# Minibinder design against a YqeG family HAD IIIA-type phosphatase

Target phosphatase: MSFKLFPKEYYDSTYSINFEKYYKLGYRGIIFDIDNTLVPHDAMHDDRSRELFKRLKSIGYKICFVSNNDEPRVKEFNEEVGGYYVYKADKPKKQGYLKAIKKMKTNRETTLFVGDQLFTDIWGANNAGIHCILVKPVDKEIKFYINLKRILEYPIKKVYLINHKLKTK

Starting binder: MTEKEEKEKIKEEAAKELLKDVKEGYKLDTIEGLEKFRKKLYKKIKSSKNKYKKEALEEFLYLTQASLNILKAAQ

Modelled complex:
Amino acid sequence: MSFKLFPKEYYDSTYSINFEKYYKLGYRGIIFDIDNTLVPHDAMHDDRSRELFKRLKSIGYKICFVSNNDEPRVKEFNEEVGGYYVYKADKPKKQGYLKAIKKMKTNRETTLFVGDQLFTDIWGANNAGIHCILVKPVDKEIKFYINLKRILEYPIKKVYLINHKLKTK
Amino acid sequence: MTEKEEKEKIKEEAAKELLKDVKEGYKLDTIEGLEKFRKKLYKKIKSSKNKYKKEALEEFLYLTQASLNILKAAQ
């Protein structure tokens, strides 16, 4: 049973995902959340993120950032990558994800999503019918609002892990 | 202070208040704890006059209910 809050996969880090494998499976576009998926909140690229995007582009991926943040943050982050972006995407609504697919000229079956929050990132990707990958947040939350959301979503993550261990047996 | 800054400050204060309650005994990884927290949220929403605070509380209520539904279904 596919639940709208369950990811397809769960990794410890964006940087541990074998994106070459997905490319061989036919994926051609990747949508990324930025904050706590790639870098800490409000941080710019570090050596890891720069190397990741250099590698993804050399493989042949189209890249789009989809963020609920304001345009200056999202645009500036994308400038080093040269991909596409959607700001104020209003996740978990599907429209921002569908806009990203259109910009990349991919489709739902050839697009990956990577994000760190169930109640915005994963829920939105499932609403859009996209293969979604959950990662652990890069850094601890200092915002009380986000921290409480992560506490409330923890039981969902726990049930997901149990269900997926049972399925793989 | 801009409208965006006021909204963010009010949402942060609401979350900070609720996190105090979590520290004082709500076990939000249990059905009982989530049900108690849901009742607290209903009361706070009913008494709230500020639209940004009410919006934040309603989001937490929605998320609390989602976690309850999943935990109950997993029993």

All structures and binding effects here are computed estimates that still need testing at the bench.

## Step 1: F60→W/I70→L

Logged F60→W/I70→L. Predicted affinity for the target: much worse, so the starting binder remains the current lead. Binder F60 and I70, both in helix 3, rest against target Y145/L148/K149/L152 and I156/V159, respectively. Tryptophan may be too bulky here, but the variant cannot be placed reliably and neither change is isolated.

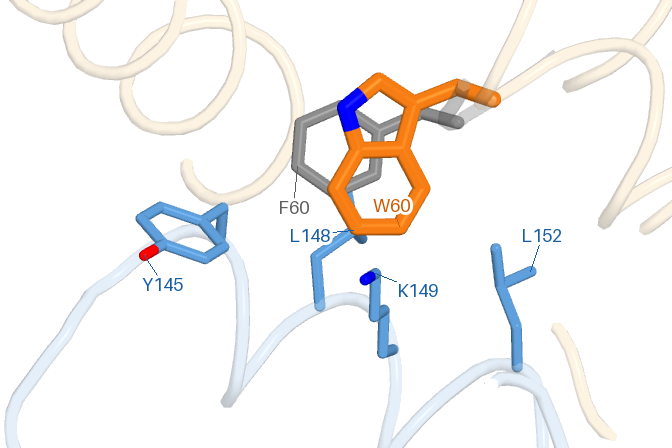
F60→W near target Y145, L148, K149 and L152, with the old side chain gray, the new one orange and target residues blue. Each close-up shows one of several predicted models, with close polar atoms joined by dashes; the text counts only contacts that most of the models share.

## Step 2: K7→R/E12→D

With K7→R/E12→D, this binder is predicted to grip the target about as well as the current lead, which stays. In helix 1, neither side chain at position 7 makes a lasting contact. The shorter binder D12 keeps the hydrogen bonds to the target backbone at F144 and Y145, though it no longer touches K143.

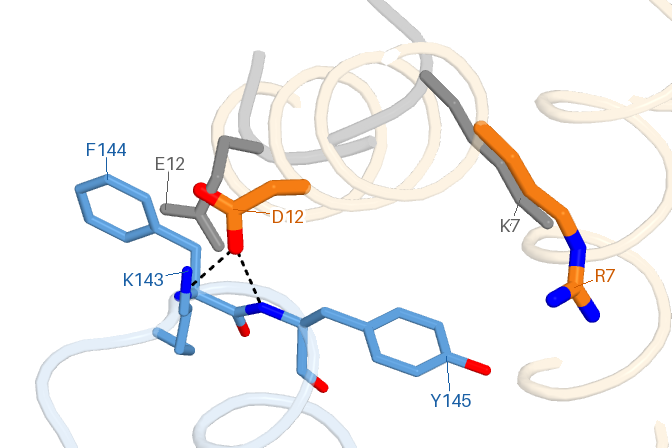
E12→D and K7→R, with target K143, F144 and Y145.

## Step 3: E12→L/A15→L

For the E12→L/A15→L variant, modelled binding deteriorates sharply, and the pair is dropped. No reliable complex emerges to show why. Leucine's side chain cannot make binder E12's hydrogen bonds, and at position 15 it may crowd target F144 and Y145.

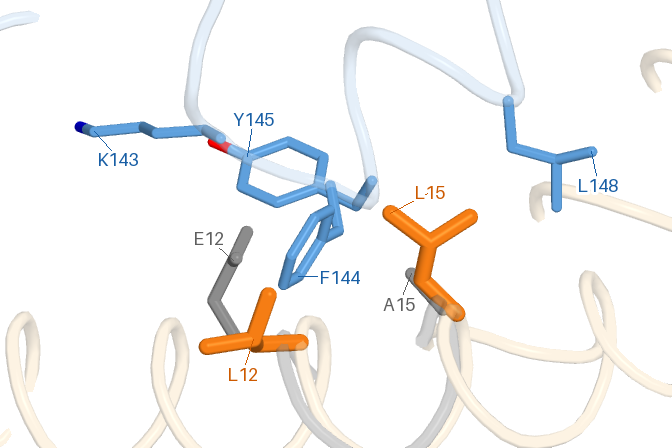
E12→L and A15→L, with target K143, F144, Y145 and L148.

## Step 4: E12→D

Logged E12→D alone. Predicted affinity: maintained, with no change of lead. Binder D12 again bonds to the target backbone at F144 and Y145, suggesting that either carboxylate serves. Elsewhere, binder A15 gains contact with target L148, while binder E59 loses its salt bridge to target K149.

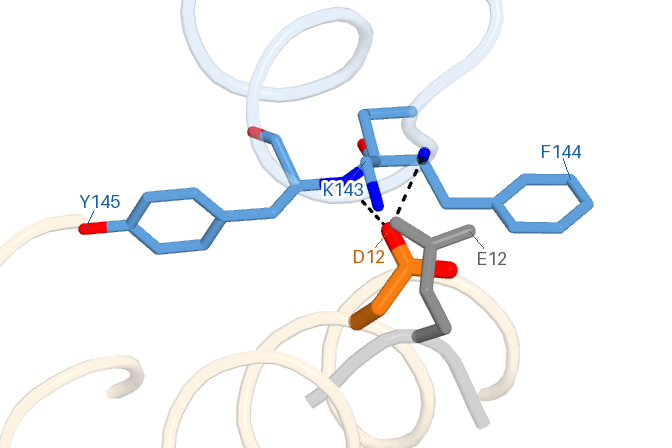
E12→D beside target K143, F144 and Y145.

## Step 5: L63→N

With L63→N, this binder is expected to grip the target better and becomes the current lead. In helix 3, N63 still touches target F119 and L152 but gives up leucine's contact with K149. A polar amide may be more comfortable near that charge, though the contacts alone do not explain the gain.

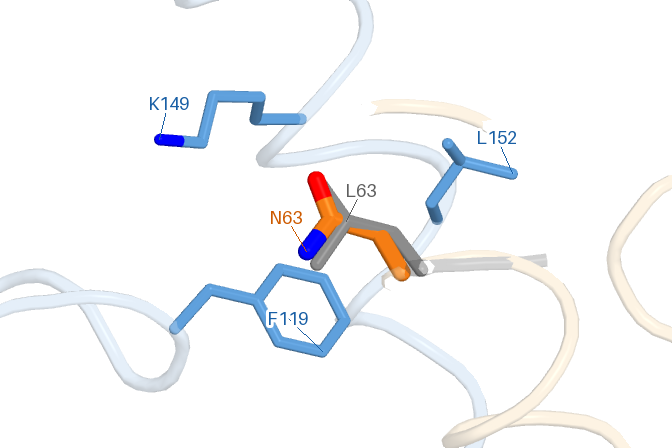
L63→N beside target F119, K149 and L152.

## Step 6: E12→D/S67→T

For the E12→D/S67→T variant, predicted binding improves, and both changes are carried forward. Binder D12 keeps the glutamate's contacts. In helix 3, T67 retains serine's hydrogen bond to the target L152 backbone and also nestles against P155 and I156. Its extra methyl group is a plausible cause, since E12→D was neutral earlier, but S67→T is not tested alone.

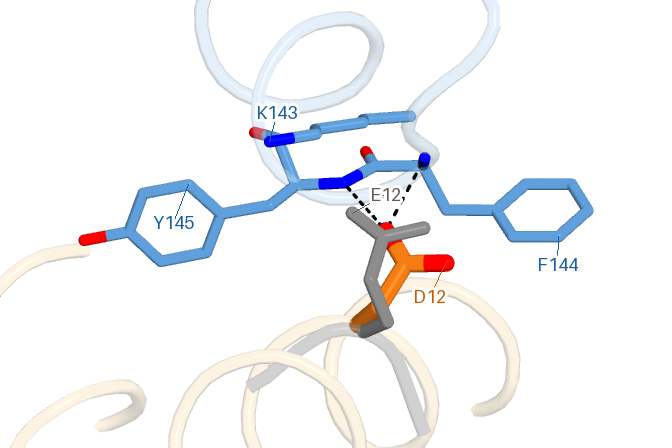
E12→D with target K143, F144 and Y145.

## Step 7: N63→L

Logged N63→L. Computed affinity: maintained, so the current lead keeps N63. Leucine stays against target F119 and regains contact with K149. Asparagine's earlier advantage does not reappear, so it may depend on the surrounding sequence.

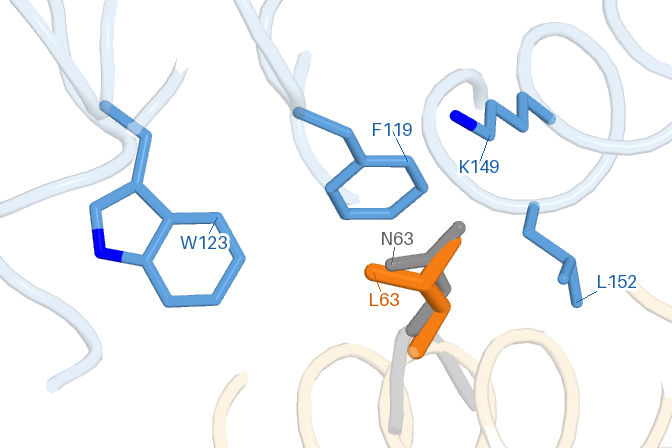
N63→L among target F119, W123, K149 and L152.

## Step 8: K4→Y/E59→D

With K4→Y/E59→D, this binder is predicted to grip the target far better and becomes the current lead. Near the start of helix 1, Y4 trades lysine's salt bridge with target D70 for a hydrogen bond to N69, and lies against both loop residues.

In helix 3, D59 keeps the salt bridge to target K149 but gives up the hydrogen bond to target Y145, which now bonds to binder E8. Binder N63 also gains a hydrogen bond to target K149. Either change could contribute to this rearranged polar network.

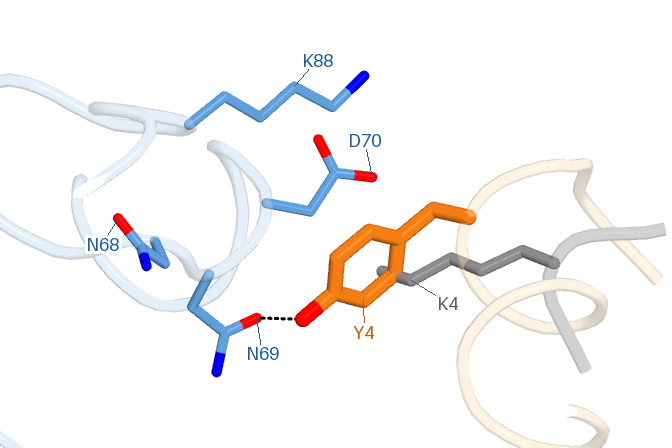
K4→Y beside target N68, N69, D70 and K88.

## Step 9: E8→R/L34→M

For the E8→R/L34→M variant, computed binding deteriorates greatly, and neither change is kept. In helix 1, R8 loses glutamate's hydrogen bond to target Y145 and only grazes H41 and D42, while binder Y4 leaves target N69 and D70. The charge reversal may unsettle this end of the helix, outweighing the closer contact between M34 in helix 2 and target L152.

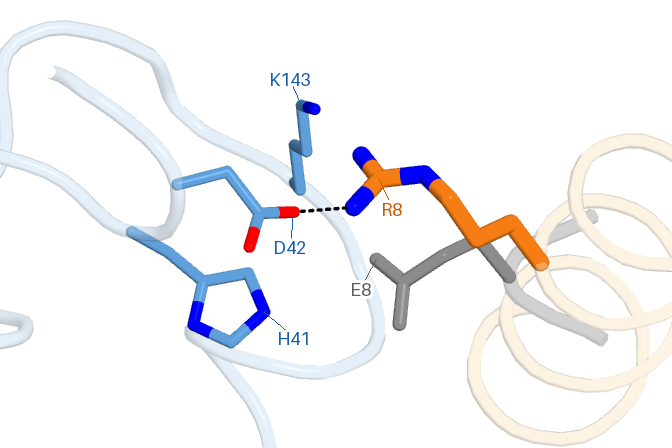
E8→R near target H41, D42 and K143, with the old binder overlaid on the new pose.

## Step 10: Y4→R/K11→I

Logged Y4→R/K11→I. Predicted affinity: worsened, so the current lead stands. Binder R4 forms a salt bridge with target D70 but loses N69, while I11, further along helix 1, touches target Y145 as lysine did. Charge pairing may be a poor substitute for tyrosine's fit, although K11→I could share the blame.

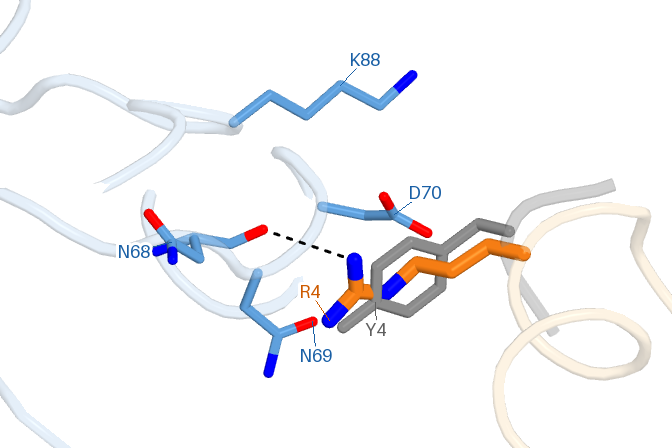
Y4→R beside target N68, N69, D70 and K88.

## Step 11: D12→E/T67→V

With D12→E/T67→V, this binder is expected to grip the target less well and is set aside. Binder E12 keeps the aspartate's contacts. V67 touches target F119 and I156 but has no hydroxyl to bond to the L152 backbone, and binder I70 and A74 lose target V159. That bond may help seat the end of helix 3.

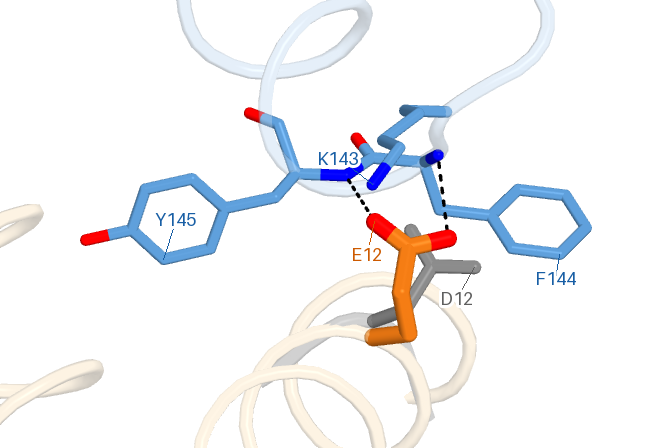
D12→E beside target K143, F144 and Y145.

## Step 12: L19→I/L28→I

For the L19→I/L28→I variant, modelled binding persists about unchanged, and the current lead keeps its leucines. Binder I19 in helix 1 still meets target F144 and L148, and I28 in the following loop still meets target I151. These hydrophobic spots appear to accept either branching pattern.

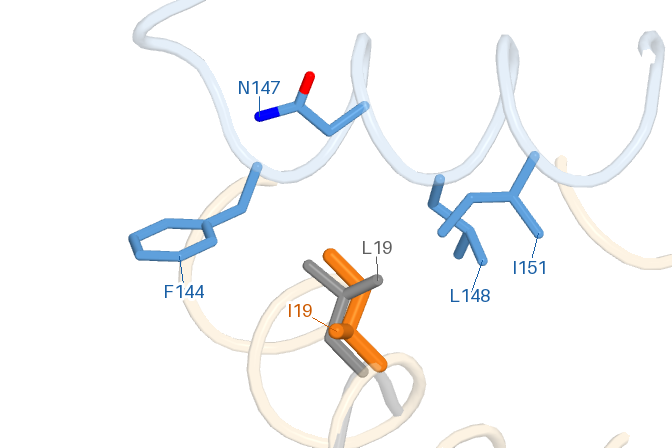
L19→I among target F144, N147, L148 and I151.

## Step 13: K11→L/N63→R

Logged K11→L/N63→R. Predicted affinity: much worse, and the pair is dropped. Binder L11 keeps contact with target Y145. R63 gains a salt bridge to target E153 but brings positive charge close to target K149, which loses its pairing with binder D59. Repulsion is a plausible cause, and binder Y4's hydrogen bond to target N69 also disappears.

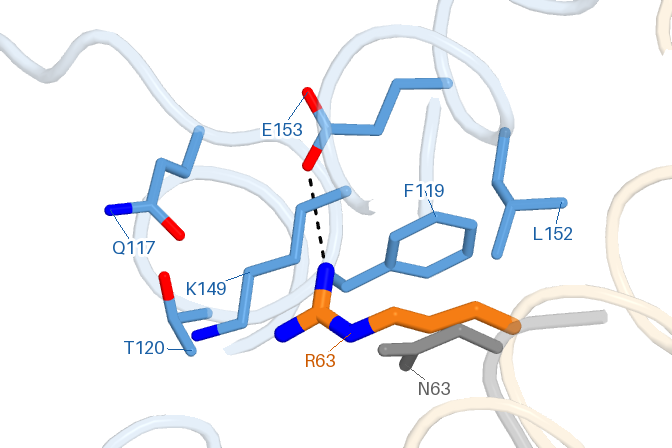
N63→R among target F119, K149, L152 and E153.

## Step 14: Y4→K/K16→E

With Y4→K/K16→E, this binder has a weaker predicted grip and is not kept. Binder K4 pairs with target D70 but loses N69, and binder E8 no longer bonds to target Y145. In helix 1, E16 touches target F144 as lysine did, so the contacts point tentatively to position 4.

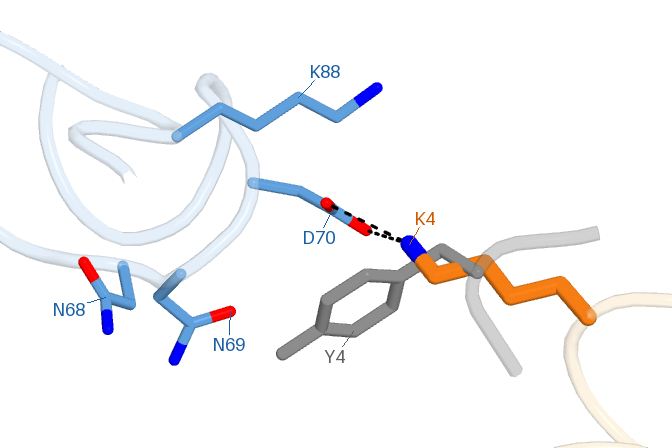
Y4→K beside target N68, N69, D70 and K88.

## Step 15: Y4→P

For the Y4→P variant, binding is predicted to deteriorate, so Y4 stays. Proline makes no lasting contact where tyrosine met target N69 and D70, and binder E8 again loses its bond to target Y145. This single change supports a role for tyrosine, although proline may also disturb the helix.

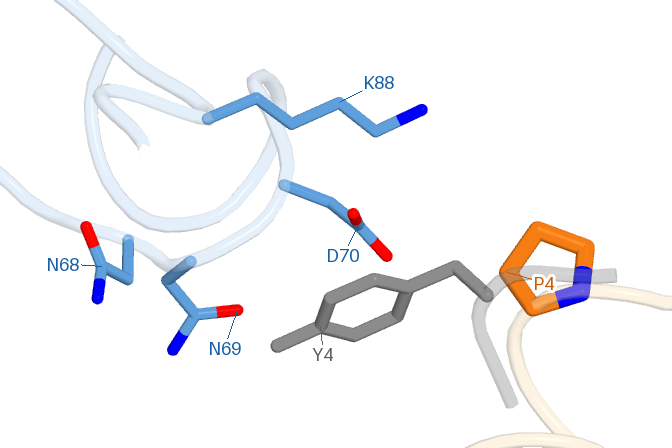
Y4→P with target N68, N69, D70 and K88.

## Step 16: L19→A/F60→Q

Logged L19→A/F60→Q. Computed affinity: much worse, leaving the current lead in place. Binder A19 no longer reaches target F144 and L148. Q60 only brushes target L148 and L152, whereas phenylalanine sat against Y145 and L148. Both changes remove nonpolar surface from the middle of the interface, which likely explains the loss.

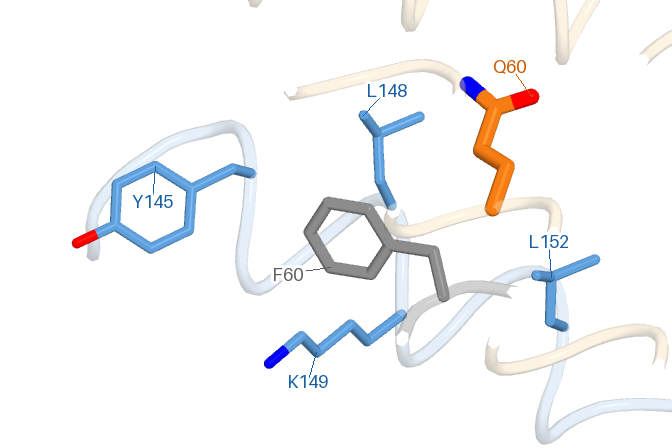
F60→Q near target Y145, L148, K149 and L152.

## Step 17: A15→K/Y62→R

With A15→K/Y62→R, this binder is predicted to grip the target less well and is set aside. Binder K15 loses alanine's fit against target F144 and Y145, and R62 in helix 3 keeps little of tyrosine's contact with target W123. Long, charged side chains seem poorly suited to one or both aromatic surfaces.

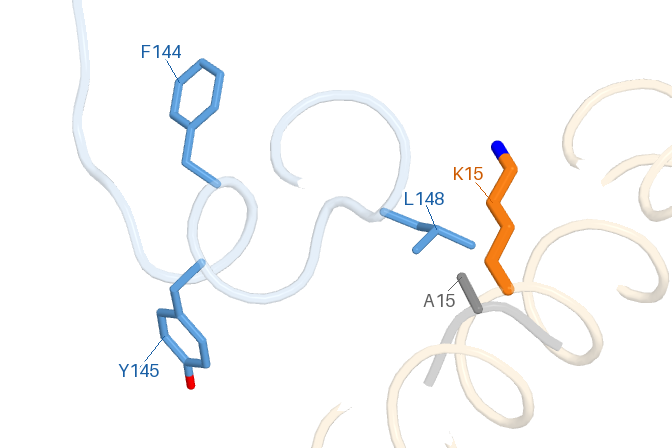
A15→K near target F144, Y145 and L148.

## What this target wants from a binder

The best design comes from step 8. It carries K4→Y/E12→D/E59→D/L63→N/S67→T and is predicted to bind far better than the start.

Final binder: MTEYEEKEKIKDEAAKELLKDVKEGYKLDTIEGLEKFRKKLYKKIKSSKNKYKKEALEDFLYNTQATLNILKAAQ

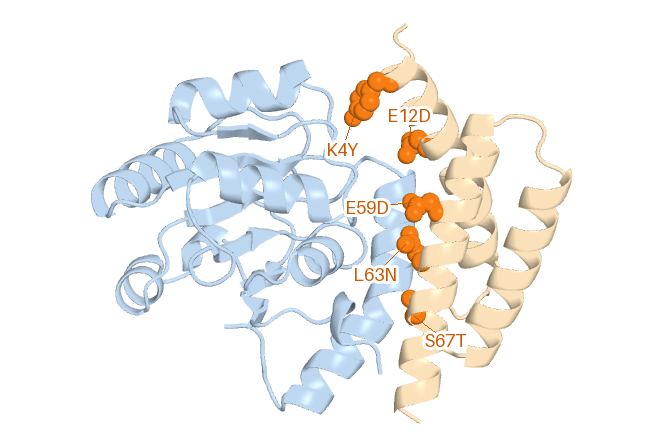
The final complex, with the target pale blue, the binder pale orange and side chains that differ from the start as orange spheres.

The predictions favor a hydrophobic center, with binder L18, L19, L28, F37 and F60 covering target F144, Y145, L148, I151 and L152. Isoleucine serves about equally at 19 and 28. Paired changes suggest keeping phenylalanine at 60, a small residue at 15 and an aromatic ring at 62.

Around that center, they favor well-placed polar groups on the binder: tyrosine at 4 for target N69 and D70, glutamate at 8 for target Y145, either acid at 12 for the target F144/Y145 backbone, aspartate at 59 for target K149, and threonine at 67 for the target L152 backbone and nearby P155 and I156. Position 63 takes asparagine, though leucine matches it in one background.

The predictions disfavor positive charge at binder positions 8 and 63, lysine, arginine or proline in place of Y4, loss of side-chain hydrogen bonding at 12 or 67, and crowding or hollowing out the center. Most of these warnings come from paired changes, so the share of each position remains uncertain.